# Side-chain replacements in an antibody Fv against translation initiation factor 1A

Our target is translation initiation factor 1A from Saccharolobus islandicus.

Target sequence: MPKKDRAQEAPSRDVPKPEEGQTICVVKKMLGGDHLVVLCMDGKERLARIPGKIRKKMWMREGDVVLVGIWDFQPNRCDILYKYGNDEIKRLVNENIISREVIDQLRG

Starting Fv, numbered sequentially along each chain: VH: QVQLVQSGAEVKKPGASVKVSCKASGYTFTDFQLNWMRQAPGQGLEWMGWIVPEARYATYADKFQGRVTFTLDTSISTAYMELSRLRSDDTAVYYCARILEVEGGTTTALAIWGQGTLVTVSS VL: DVVMTQSPLSLPVTLGQPASISCRSSQSVVSSNGYNNLHWYLQKPGQSPQLLIYLASKRASGVPDRFSGSGSGTDFTLKISRVEAEDVGVYYCMQSLDNPYTFGQGTKLEIK

Co-folded model of the target and the binder:
């Protein structure tokens, strides 16, 4: 009982941030299967692939904010690495990783 | 042998549409992005867009958006480019090309080209 | 649109002599992961283009080692160490970082 309540009150974990070759995008269109279209904070539209582990754990929908890894030799392609929740998006904005205005623009 | 074979030359009037085919052989059709280009007589190359067969997703250069459509028939390993509302300045050789395979994946470099399809638009 | 500017547009060359072609882009063609999305093609008379160099400096399969590519960012060069008769044609650079993909105007290499 007390342990469970303490776990629910644990401090926020660190939010994954873009490393080299990564960026933040918004899901624009579901294509079915393992593919979707994202629009990234650099203004570029990319064809994204959903890795099997992510697909099994999380549902994707239009408007979701995601971390992606851009393919090495195909800058029009990327893999979904992480899906941000609402509290995590607030952390990204507060830390100036992405602005609320940019998110709103990418969502349309 | 990896190969792209395109349909034959076409003569069209202004306002018509043309559909050029690009049949792939020697590789798994759905594994590689295809691009479409054109080359007006005596001129340079112009990119029109690409299609990723496995995702059935295409993107087009803005200048062709609304006039060009890329489609696929995966049962016969064939891609199509349809250009509508033809004008005389659409007269060109049209090419399909497949991206380059390298160790660990693919690049956007255009390694395998079709032989080209001359489309002539005249009144 | 990213404008690709080639120089020279006409390149007469003596057999066995070196040749050099410049390609400049109006903005960087380097992707966020550090690769130059710049490729070189040769279109021989009456033929489809063929890939020579990809990612600025890598030779495509079957391309002789007398062809080399160099440069980064916005300035790129294709070199032929010793021109042969089979090298005649039009050379194009292409960027594939941004939509639309764009080609240079072409450099016509001729034997004088």
């Amino acid at each position: 009982m007390p342990k469970k309540d303490r776990a629910q009150e644990a401090p926020s974990r660190d939010v994954p941030k873009p490393e080299e070759g990564q960026t933040i995008c918004v899901v624009k269109k579901m294509l079915g299967g393992d593919h979707l279209v994202v629009l990234c904070m650099d203004g570029k539209e990319r064809l994204a692939r959903i890795p099997g582990k992510i697909r099994k754990k999380m549902w994707m929908r239009e408007g979701d904010v995601v971390l992606v890894g851009i393919w090495d030799f195909q800058p029009n392609r990327c893999d979904i690495l992480y899906k941000y929740g609402n509290d995590e998006i607030k952390r990204l904005v507060n830390e100036n990783i992405i602005s609320r205005e940019v998110i709103d623009q990418l969502r349309g | 042998q990896v190969q792209l074979v395109q349909s034959g030359a076409e003569v069209k009037k202004p306002g018509a549409s043309v559909k050029v085919s690009c049949k792939a052989s020697g590789y798994t059709f759905t594994d590689f992005q295809l691009n479409w280009m054109r080359q007006a007589p005596g001129q340079g190359l112009e990119w029109m867009g690409w299609i990723v067969p496995e995702a059935r997703y295409a993107t087009y250069a803005d200048k062709f958006q609304g006039r060009v459509t890329f489609t696929l028939d995966t049962s016969i390993s064939t891609a199509y480019m349809e250009l509508s509302r033809l004008r005389s300045d659409d007269t060109a050789v049209y090419y399909c090309a497949r991206i380059l395979e390298v160790e660990g994946g693919t690049t956007t470099a255009l390694a395998i080209w079709g032989q080209g399809t001359l489309v002539t638009v005249s009144s | 649109d990213v404008v690709m500017t080639q120089s020279p547009l006409s390149l007469p060359v003596t057999l066995g002599q070196p040749a050099s072609i410049s390609c400049r882009s109006s903005q960087s063609v380097v992707s966020s992961n550090g690769y130059n999305n710049l490729h070189w093609y040769l279109q021989k008379p009456g033929q489809s283009p063929q890939l020579l160099i990809y990612l600025a400096s890598k030779r495509a399969s079957g391309v002789p080692d007398r062809f080399s590519g160099s440069g980064s960012g916005t300035d790129f060069t294709l070199k032929i160490s010793r021109v042969e008769a089979e090298d005649v044609g039009v050379y194009y650079c292409m960027q594939s970082l941004d939509n639309p993909y764009t080609f240079g105007q072409g450099t016509k290499l001729e034997i004088k």

Every structure and binding outcome here comes from computation, and none from experiment.

## Step 1: light p.Asn37Phe

We begin in CDR-L1 with light p.Asn37Phe, which is predicted to boost binding. The asparagine rests against target Pro75, while phenylalanine reaches both Pro75 and Phe73 in the same target loop. An aromatic ring probably suits these nonpolar neighbours better than a small amide does. Elsewhere, heavy Thr107 gains a hydrogen bond to the backbone of target Phe73, and heavy Gln33 loses one to target Asn76. This variant becomes our working design.

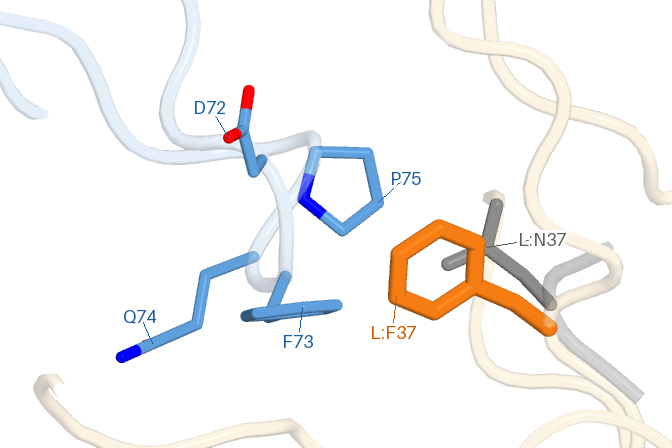
Light p.Asn37Phe, with the old side chain in gray, the new one in orange, and target Asp72, Phe73, Gln74 and Pro75 in blue. In every panel, a dashed line is a polar contact in that particular model; the text counts only contacts that most of the models share.

## Step 2: heavy p.Thr107Asp

With heavy p.Thr107Asp in CDR-H3, the modelled interface deteriorates slightly. Aspartate still lies against target Phe73, but it lacks threonine's hydrogen bond to that residue's backbone. Heavy Thr108 picks up a backbone hydrogen bond there, and heavy Val52 meets target Arg77. The likely cost is a negative charge held against a nonpolar ring, and we keep threonine.

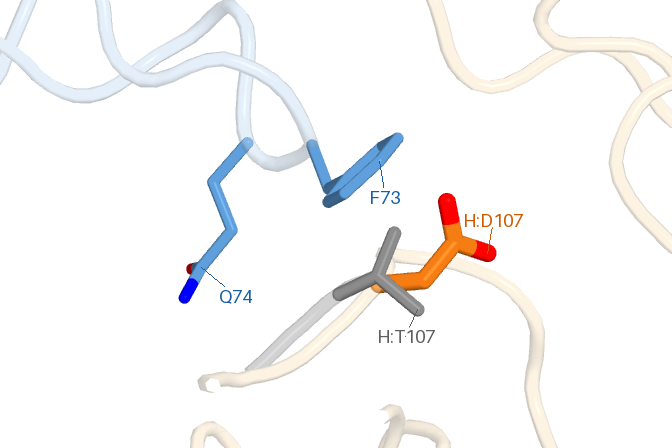
Heavy p.Thr107Asp beside target Phe73 and Gln74.

## Step 3: heavy p.Thr108His/light p.Asn33Met

The pair heavy p.Thr108His/light p.Asn33Met is predicted to diminish binding sharply. In the working design, the CDR-H3 threonine sits against target Gln74, and the CDR-L1 asparagine hydrogen-bonds to target Asp72. The variant cannot be placed reliably on the target, so we have no new contacts to interpret. Either replacement, or both, could be responsible, and we take neither.

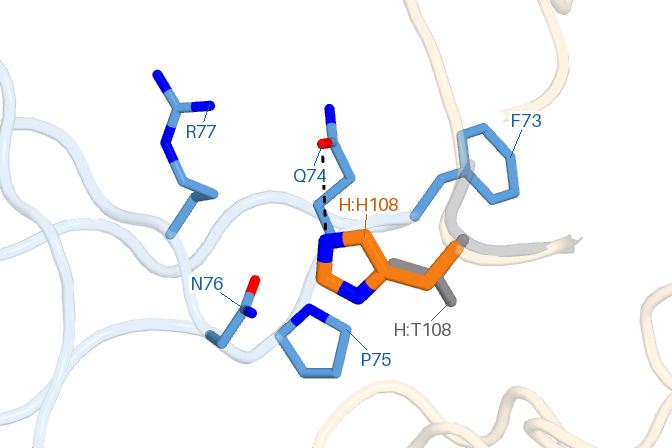
Heavy p.Thr108His with the target stretch from Phe73 to Arg77.

## Step 4: light p.Tyr101Thr

Moving to CDR-L3, light p.Tyr101Thr leaves predicted binding about the same. Tyrosine only grazes target Asn76, and the smaller threonine makes no consistent contact with the target. The ring seems to contribute little to this interface. With nothing gained, the working design stands.

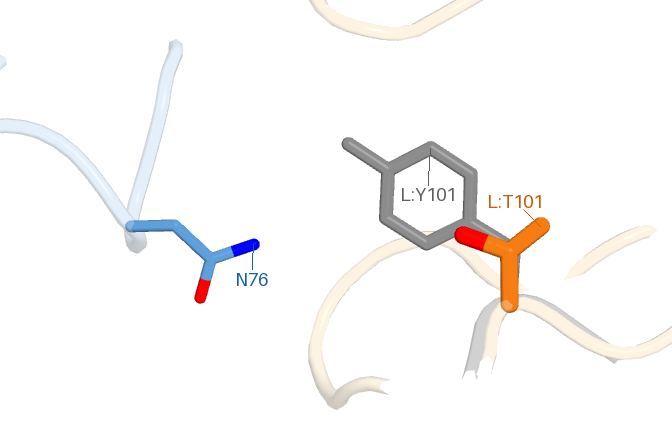
Light p.Tyr101Thr near target Asn76.

## Step 5: heavy p.Tyr57Phe/p.Thr107Leu

When we combine heavy p.Tyr57Phe/p.Thr107Leu, the modelled interface holds steady. In CDR-H2, phenylalanine still covers the target's strand residues Leu31, Val37 and Leu47, but without the hydroxyl it cannot hydrogen-bond to target Glu45. In CDR-H3, leucine likewise stays against target Phe73 and gives up the bond to its backbone.

This suggests that packing matters more than either hydrogen bond, although new contacts may compensate, including one from light Asn33 to the backbone of target Gly21. Neither replacement goes forward.

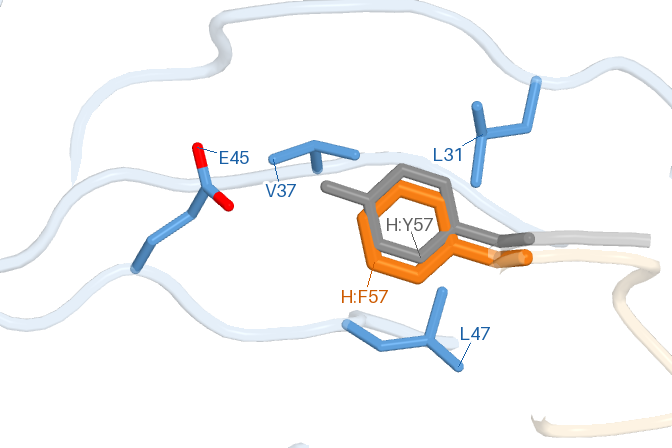
Heavy p.Tyr57Phe among target Leu31, Val37, Glu45 and Leu47.

## Step 6: light p.Ser96Leu

Next comes light p.Ser96Leu in CDR-L3, with no clear effect on predicted binding. Serine and leucine both just brush target Pro75, so the added nonpolar bulk apparently finds little to cover. Heavy Thr108 gains a backbone hydrogen bond with target Phe73, without a net benefit. Serine stays.

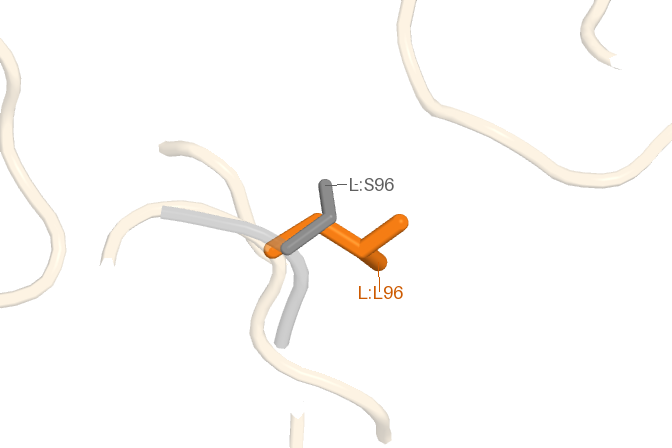
Light p.Ser96Leu, with no target residue near enough to be drawn.

## Step 7: heavy p.Val52Tyr

In CDR-H2, heavy p.Val52Tyr is predicted to diminish binding. Valine touches target Leu47, and tyrosine keeps that contact while extending to target Arg77. The contacts alone therefore don't explain the loss. Perhaps the large ring fits awkwardly in a space suited to a compact side chain. We retain valine.

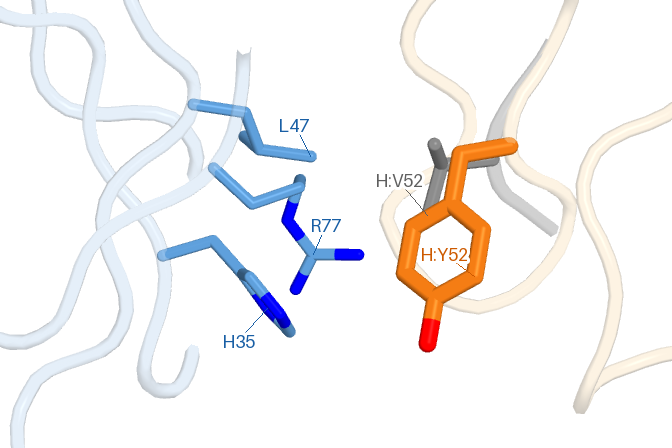
Heavy p.Val52Tyr with target His35, Leu47 and Arg77.

## Step 8: heavy p.Gly105Arg

Now take heavy p.Gly105Arg in CDR-H3, after which the modelled interface is no better and no worse. Glycine has no lasting target contact, whereas arginine lies along target Lys4 and Phe73 and forms a salt bridge with target Asp72. Heavy Asp31 also meets the target's N-terminus, while heavy Thr108 loses its packing against target Gln74. The cost of ordering and desolvating a long charged side chain may cancel the gains. Glycine remains.

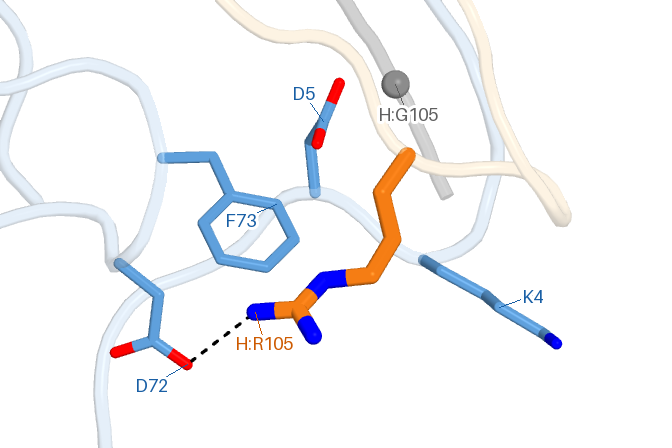
Heavy p.Gly105Arg amid target Lys4, Asp5, Asp72 and Phe73.

## Step 9: heavy p.Glu54Asp

Heavy p.Glu54Asp shortens an acidic side chain in CDR-H2, and predicted binding hardly moves. Glutamate leans on target His35, which aspartate only just reaches. Close packing at this spot therefore seems dispensable. The working design keeps glutamate.

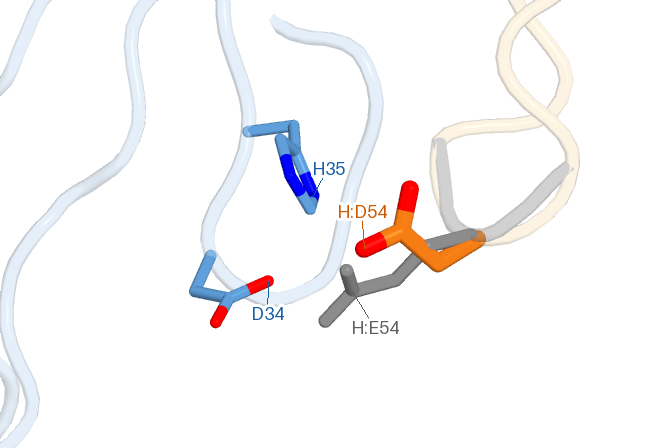
Heavy p.Glu54Asp next to target Asp34 and His35.

## Step 10: heavy p.Val102Ile/light p.Leu97Tyr

With heavy p.Val102Ile/light p.Leu97Tyr, the modelled interface improves. In CDR-H3, isoleucine presses against target Phe73 just as valine does. In CDR-L3, tyrosine preserves leucine's contact with target Pro75, adds packing against target Lys44, and hydrogen-bonds to that lysine through its own backbone.

An aromatic ring can lie well along a lysine's hydrocarbon stem, which offers a plausible explanation. But the replacements arrive together, so we cannot credit either alone. Both enter the working design.

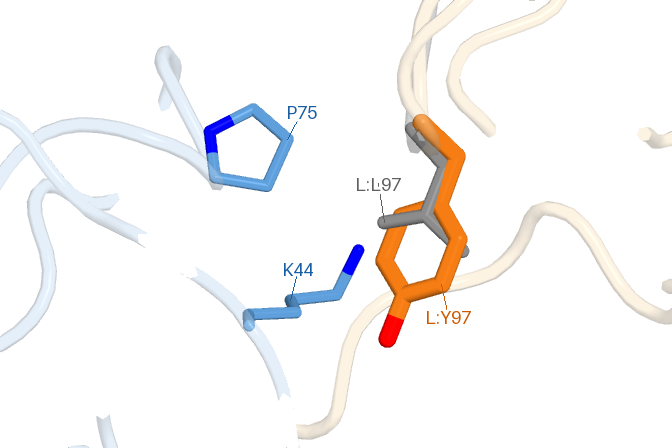
Light p.Leu97Tyr with target Lys44 and Pro75.

## Step 11: heavy p.Glu54Leu

Back in CDR-H2, heavy p.Glu54Leu is predicted to diminish binding. You might expect otherwise, since leucine maintains the contact with target His35 and removes a negative charge close to target Asp34. The contacts don't account for this result. Given that aspartate is tolerated, the position may simply favor a polar, well-hydrated side chain. We stay with glutamate.

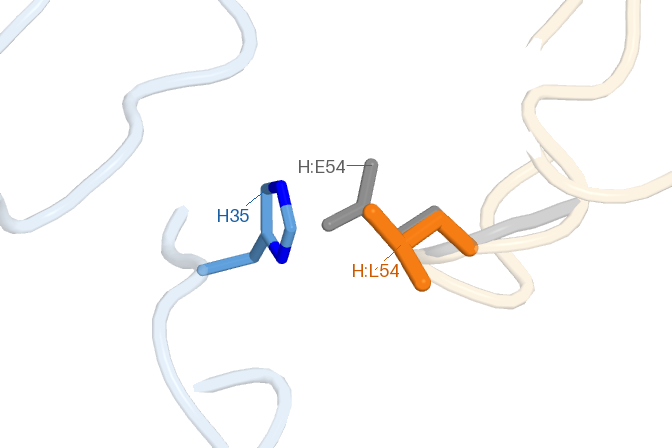
Heavy p.Glu54Leu beside target His35.

## Step 12: light p.Asp98Glu

Light p.Asp98Glu, in CDR-L3, leaves predicted binding essentially unchanged. Aspartate forms a salt bridge with target Lys44, while the longer glutamate makes only glancing contact. Heavy Tyr57 also loses touch with target Leu47, and light Asn33 loses its bond to the backbone of target Asp72. Less repulsion between heavy Glu54 and target Asp34 may offset these losses. We keep aspartate.

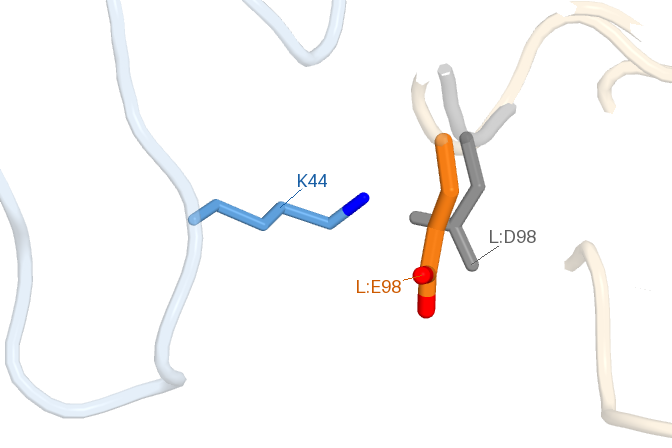
Light p.Asp98Glu near target Lys44.

## Step 13: light p.Leu55Tyr

We turn to CDR-L2 for light p.Leu55Tyr, and the modelled interface deteriorates. Both side chains contact target Phe73. Light Asn33 loses its hydrogen bond to the backbone of target Asp72, but that also happens in step 12 without a penalty, so it is a weak explanation. Possibly tyrosine is too bulky or too polar for this side of the target's ring. Leucine stays.

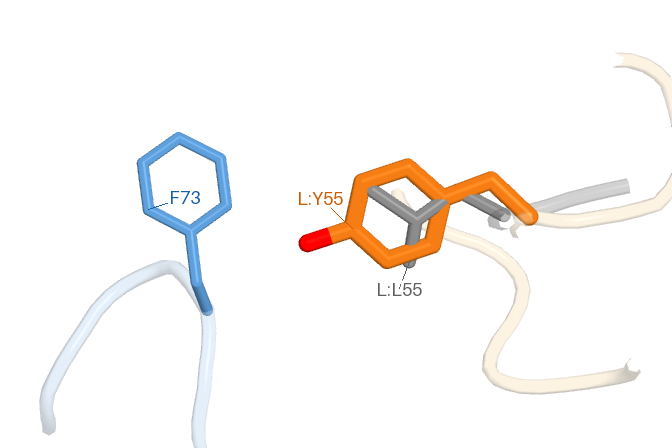
Light p.Leu55Tyr alongside target Phe73.

## Step 14: heavy p.Ala55Tyr

After heavy p.Ala55Tyr in CDR-H2, predicted binding stays level. Alanine sits against target His35 and Leu47, and tyrosine extends the patch to target Leu31. The neighbouring heavy Glu54 and Arg56 gain hydrogen bonds to the target, while heavy Thr108 loses its packing with target Gln74. There seems to be room for a ring, but no net reward, so we continue with alanine.

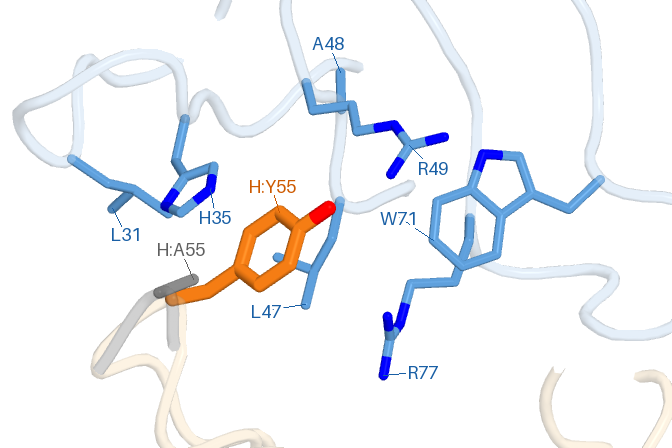
Heavy p.Ala55Tyr with target residues including Leu31, His35 and Leu47.

## Step 15: light p.Asn33Lys

In CDR-L1, light p.Asn33Lys is predicted to boost binding slightly. Asparagine hydrogen-bonds to the side chain and backbone of target Asp72. Lysine exchanges those bonds for a salt bridge and lies against both Asp72 and Glu20 of the target. Light Tyr35 also gains contact with target Asp72, and light Asn99 bonds to target Asn76.

A positive charge should suit this acidic patch, and the surrendered hydrogen bonds may explain why the gain is small. Lysine joins the working design.

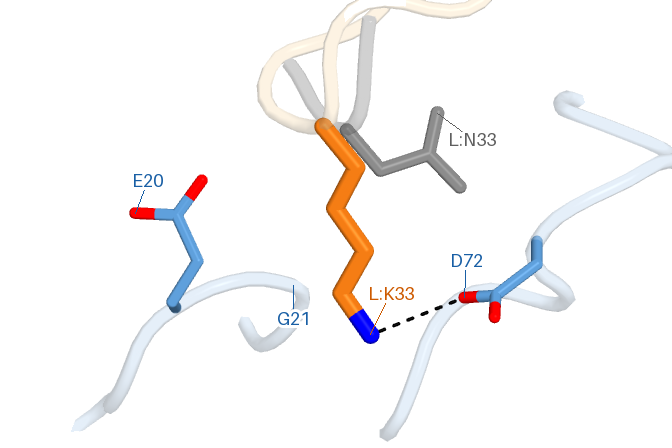
Light p.Asn33Lys with target Glu20, Gly21 and Asp72.

## Step 16: heavy p.Ile99Thr/light p.Tyr97Leu

Under heavy p.Ile99Thr/light p.Tyr97Leu, the modelled interface deteriorates. The CDR-H3 isoleucine only skims target Gln74, and threonine has no persistent target contact. Returning light position 97 to leucine preserves contact with target Pro75 but removes the packing and hydrogen bond with target Lys44. That fits a useful role for tyrosine, although the heavy replacement could also matter, perhaps by altering its loop. We adopt neither.

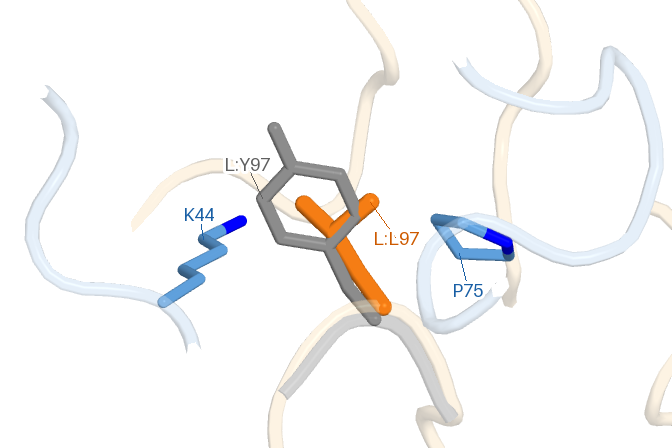
Light p.Tyr97Leu beside target Lys44 and Pro75.

## Step 17: light p.Lys33Tyr/p.Tyr97His

Together, light p.Lys33Tyr/p.Tyr97His are predicted to diminish binding a little. The new CDR-L1 tyrosine touches target Gly21, Ile70 and Asp72 and bonds to the Ile70 backbone, but the salt bridge is gone. In CDR-L3, histidine hydrogen-bonds to target Lys44 and Asn76, yet lacks tyrosine's packing against target Lys44 and Pro75. The new contacts apparently fall just short of the old, though we cannot separate the two effects. The working design is unchanged.

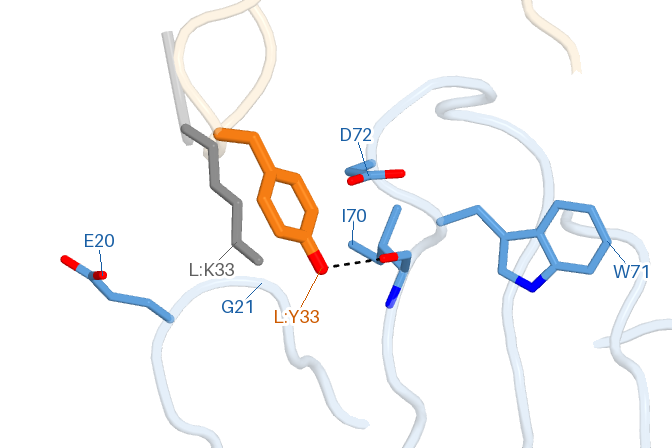
Light p.Lys33Tyr among target Glu20, Gly21, Ile70, Trp71 and Asp72.

## Step 18: heavy p.Thr106Asp/p.Thr108Asp

In CDR-H3, heavy p.Thr106Asp/p.Thr108Asp makes little difference to predicted binding. Heavy position 106 loses its hydrogen bond to target Gln74, while position 108 gains one and maintains its packing there. Heavy Gln33 also bonds to that glutamine, but light Lys33 now sits near the like charge of target Lys3. The exchanges seem to balance, and both threonines stay.

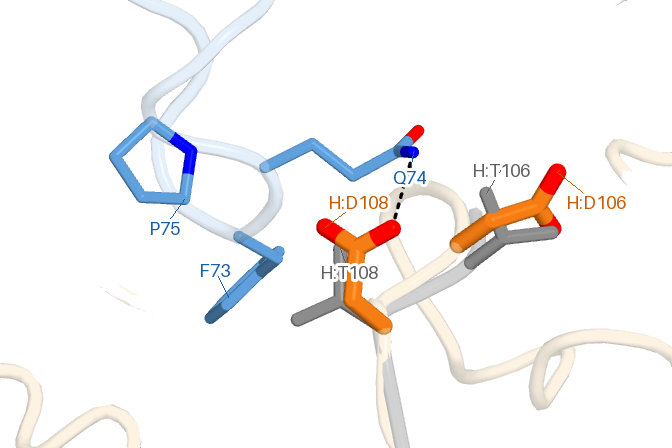
Heavy p.Thr106Asp/p.Thr108Asp with target Phe73, Gln74 and Pro75.

## The resulting design: heavy p.Val102Ile with light p.Asn33Lys/p.Asn37Phe/p.Leu97Tyr

The best of the series is the working design from step 15. Its interface is modelled with confidence, and it is predicted to bind far better than the starting Fv.

Final sequence: VH: QVQLVQSGAEVKKPGASVKVSCKASGYTFTDFQLNWMRQAPGQGLEWMGWIVPEARYATYADKFQGRVTFTLDTSISTAYMELSRLRSDDTAVYYCARILEIEGGTTTALAIWGQGTLVTVSS VL: DVVMTQSPLSLPVTLGQPASISCRSSQSVVSSKGYNFLHWYLQKPGQSPQLLIYLASKRASGVPDRFSGSGSGTDFTLKISRVEAEDVGVYYCMQSYDNPYTFGQGTKLEIK

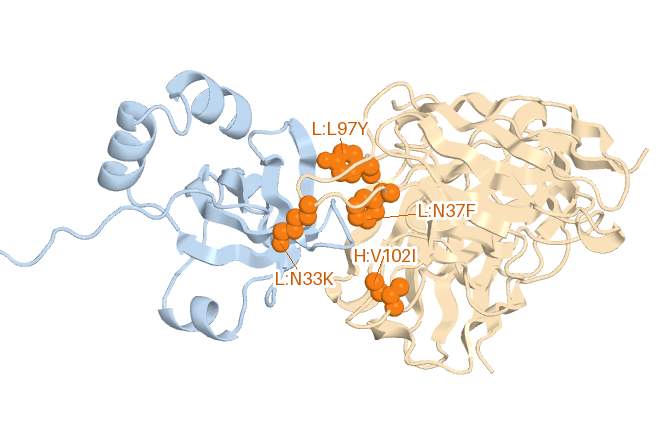
The whole final complex, with the target in pale blue, the binder in pale orange, and the side chains that differ from the start as orange spheres.

## What this target wants from a binder

So what do the predictions favor? Around target Phe73 and Pro75, they favor nonpolar packing. Light Phe37 is the clearest single case, and light Tyr35, light Leu55 and heavy Ile102 share that surface. Heavy Thr106, Thr107 and Thr108 add packing and hydrogen bonds along target Phe73 and Gln74.

Nearby, they modestly favor a positive side chain at light position 33, facing target Glu20 and Asp72. Tyrosine at light position 97 spans target Lys44 and Pro75, though its support comes only from paired replacements. Light Asp98 supplies a salt bridge to that lysine, and light Asn99 a hydrogen bond to target Asn76.

On the target's strands, the models place an aromatic ring at heavy position 57, over target Leu31, Val37 and Leu47. They prefer compact valine at heavy 52 and an acidic residue over leucine at heavy 54, while heavy 55 accepts alanine or tyrosine.

The predictions argue against tyrosine at heavy 52 or light 55, mildly against aspartate at heavy 107, and most strongly against pairing heavy His108 with light Met33. Extra contacts alone are a poor guide, since several larger side chains reach more of this target without boosting predicted binding.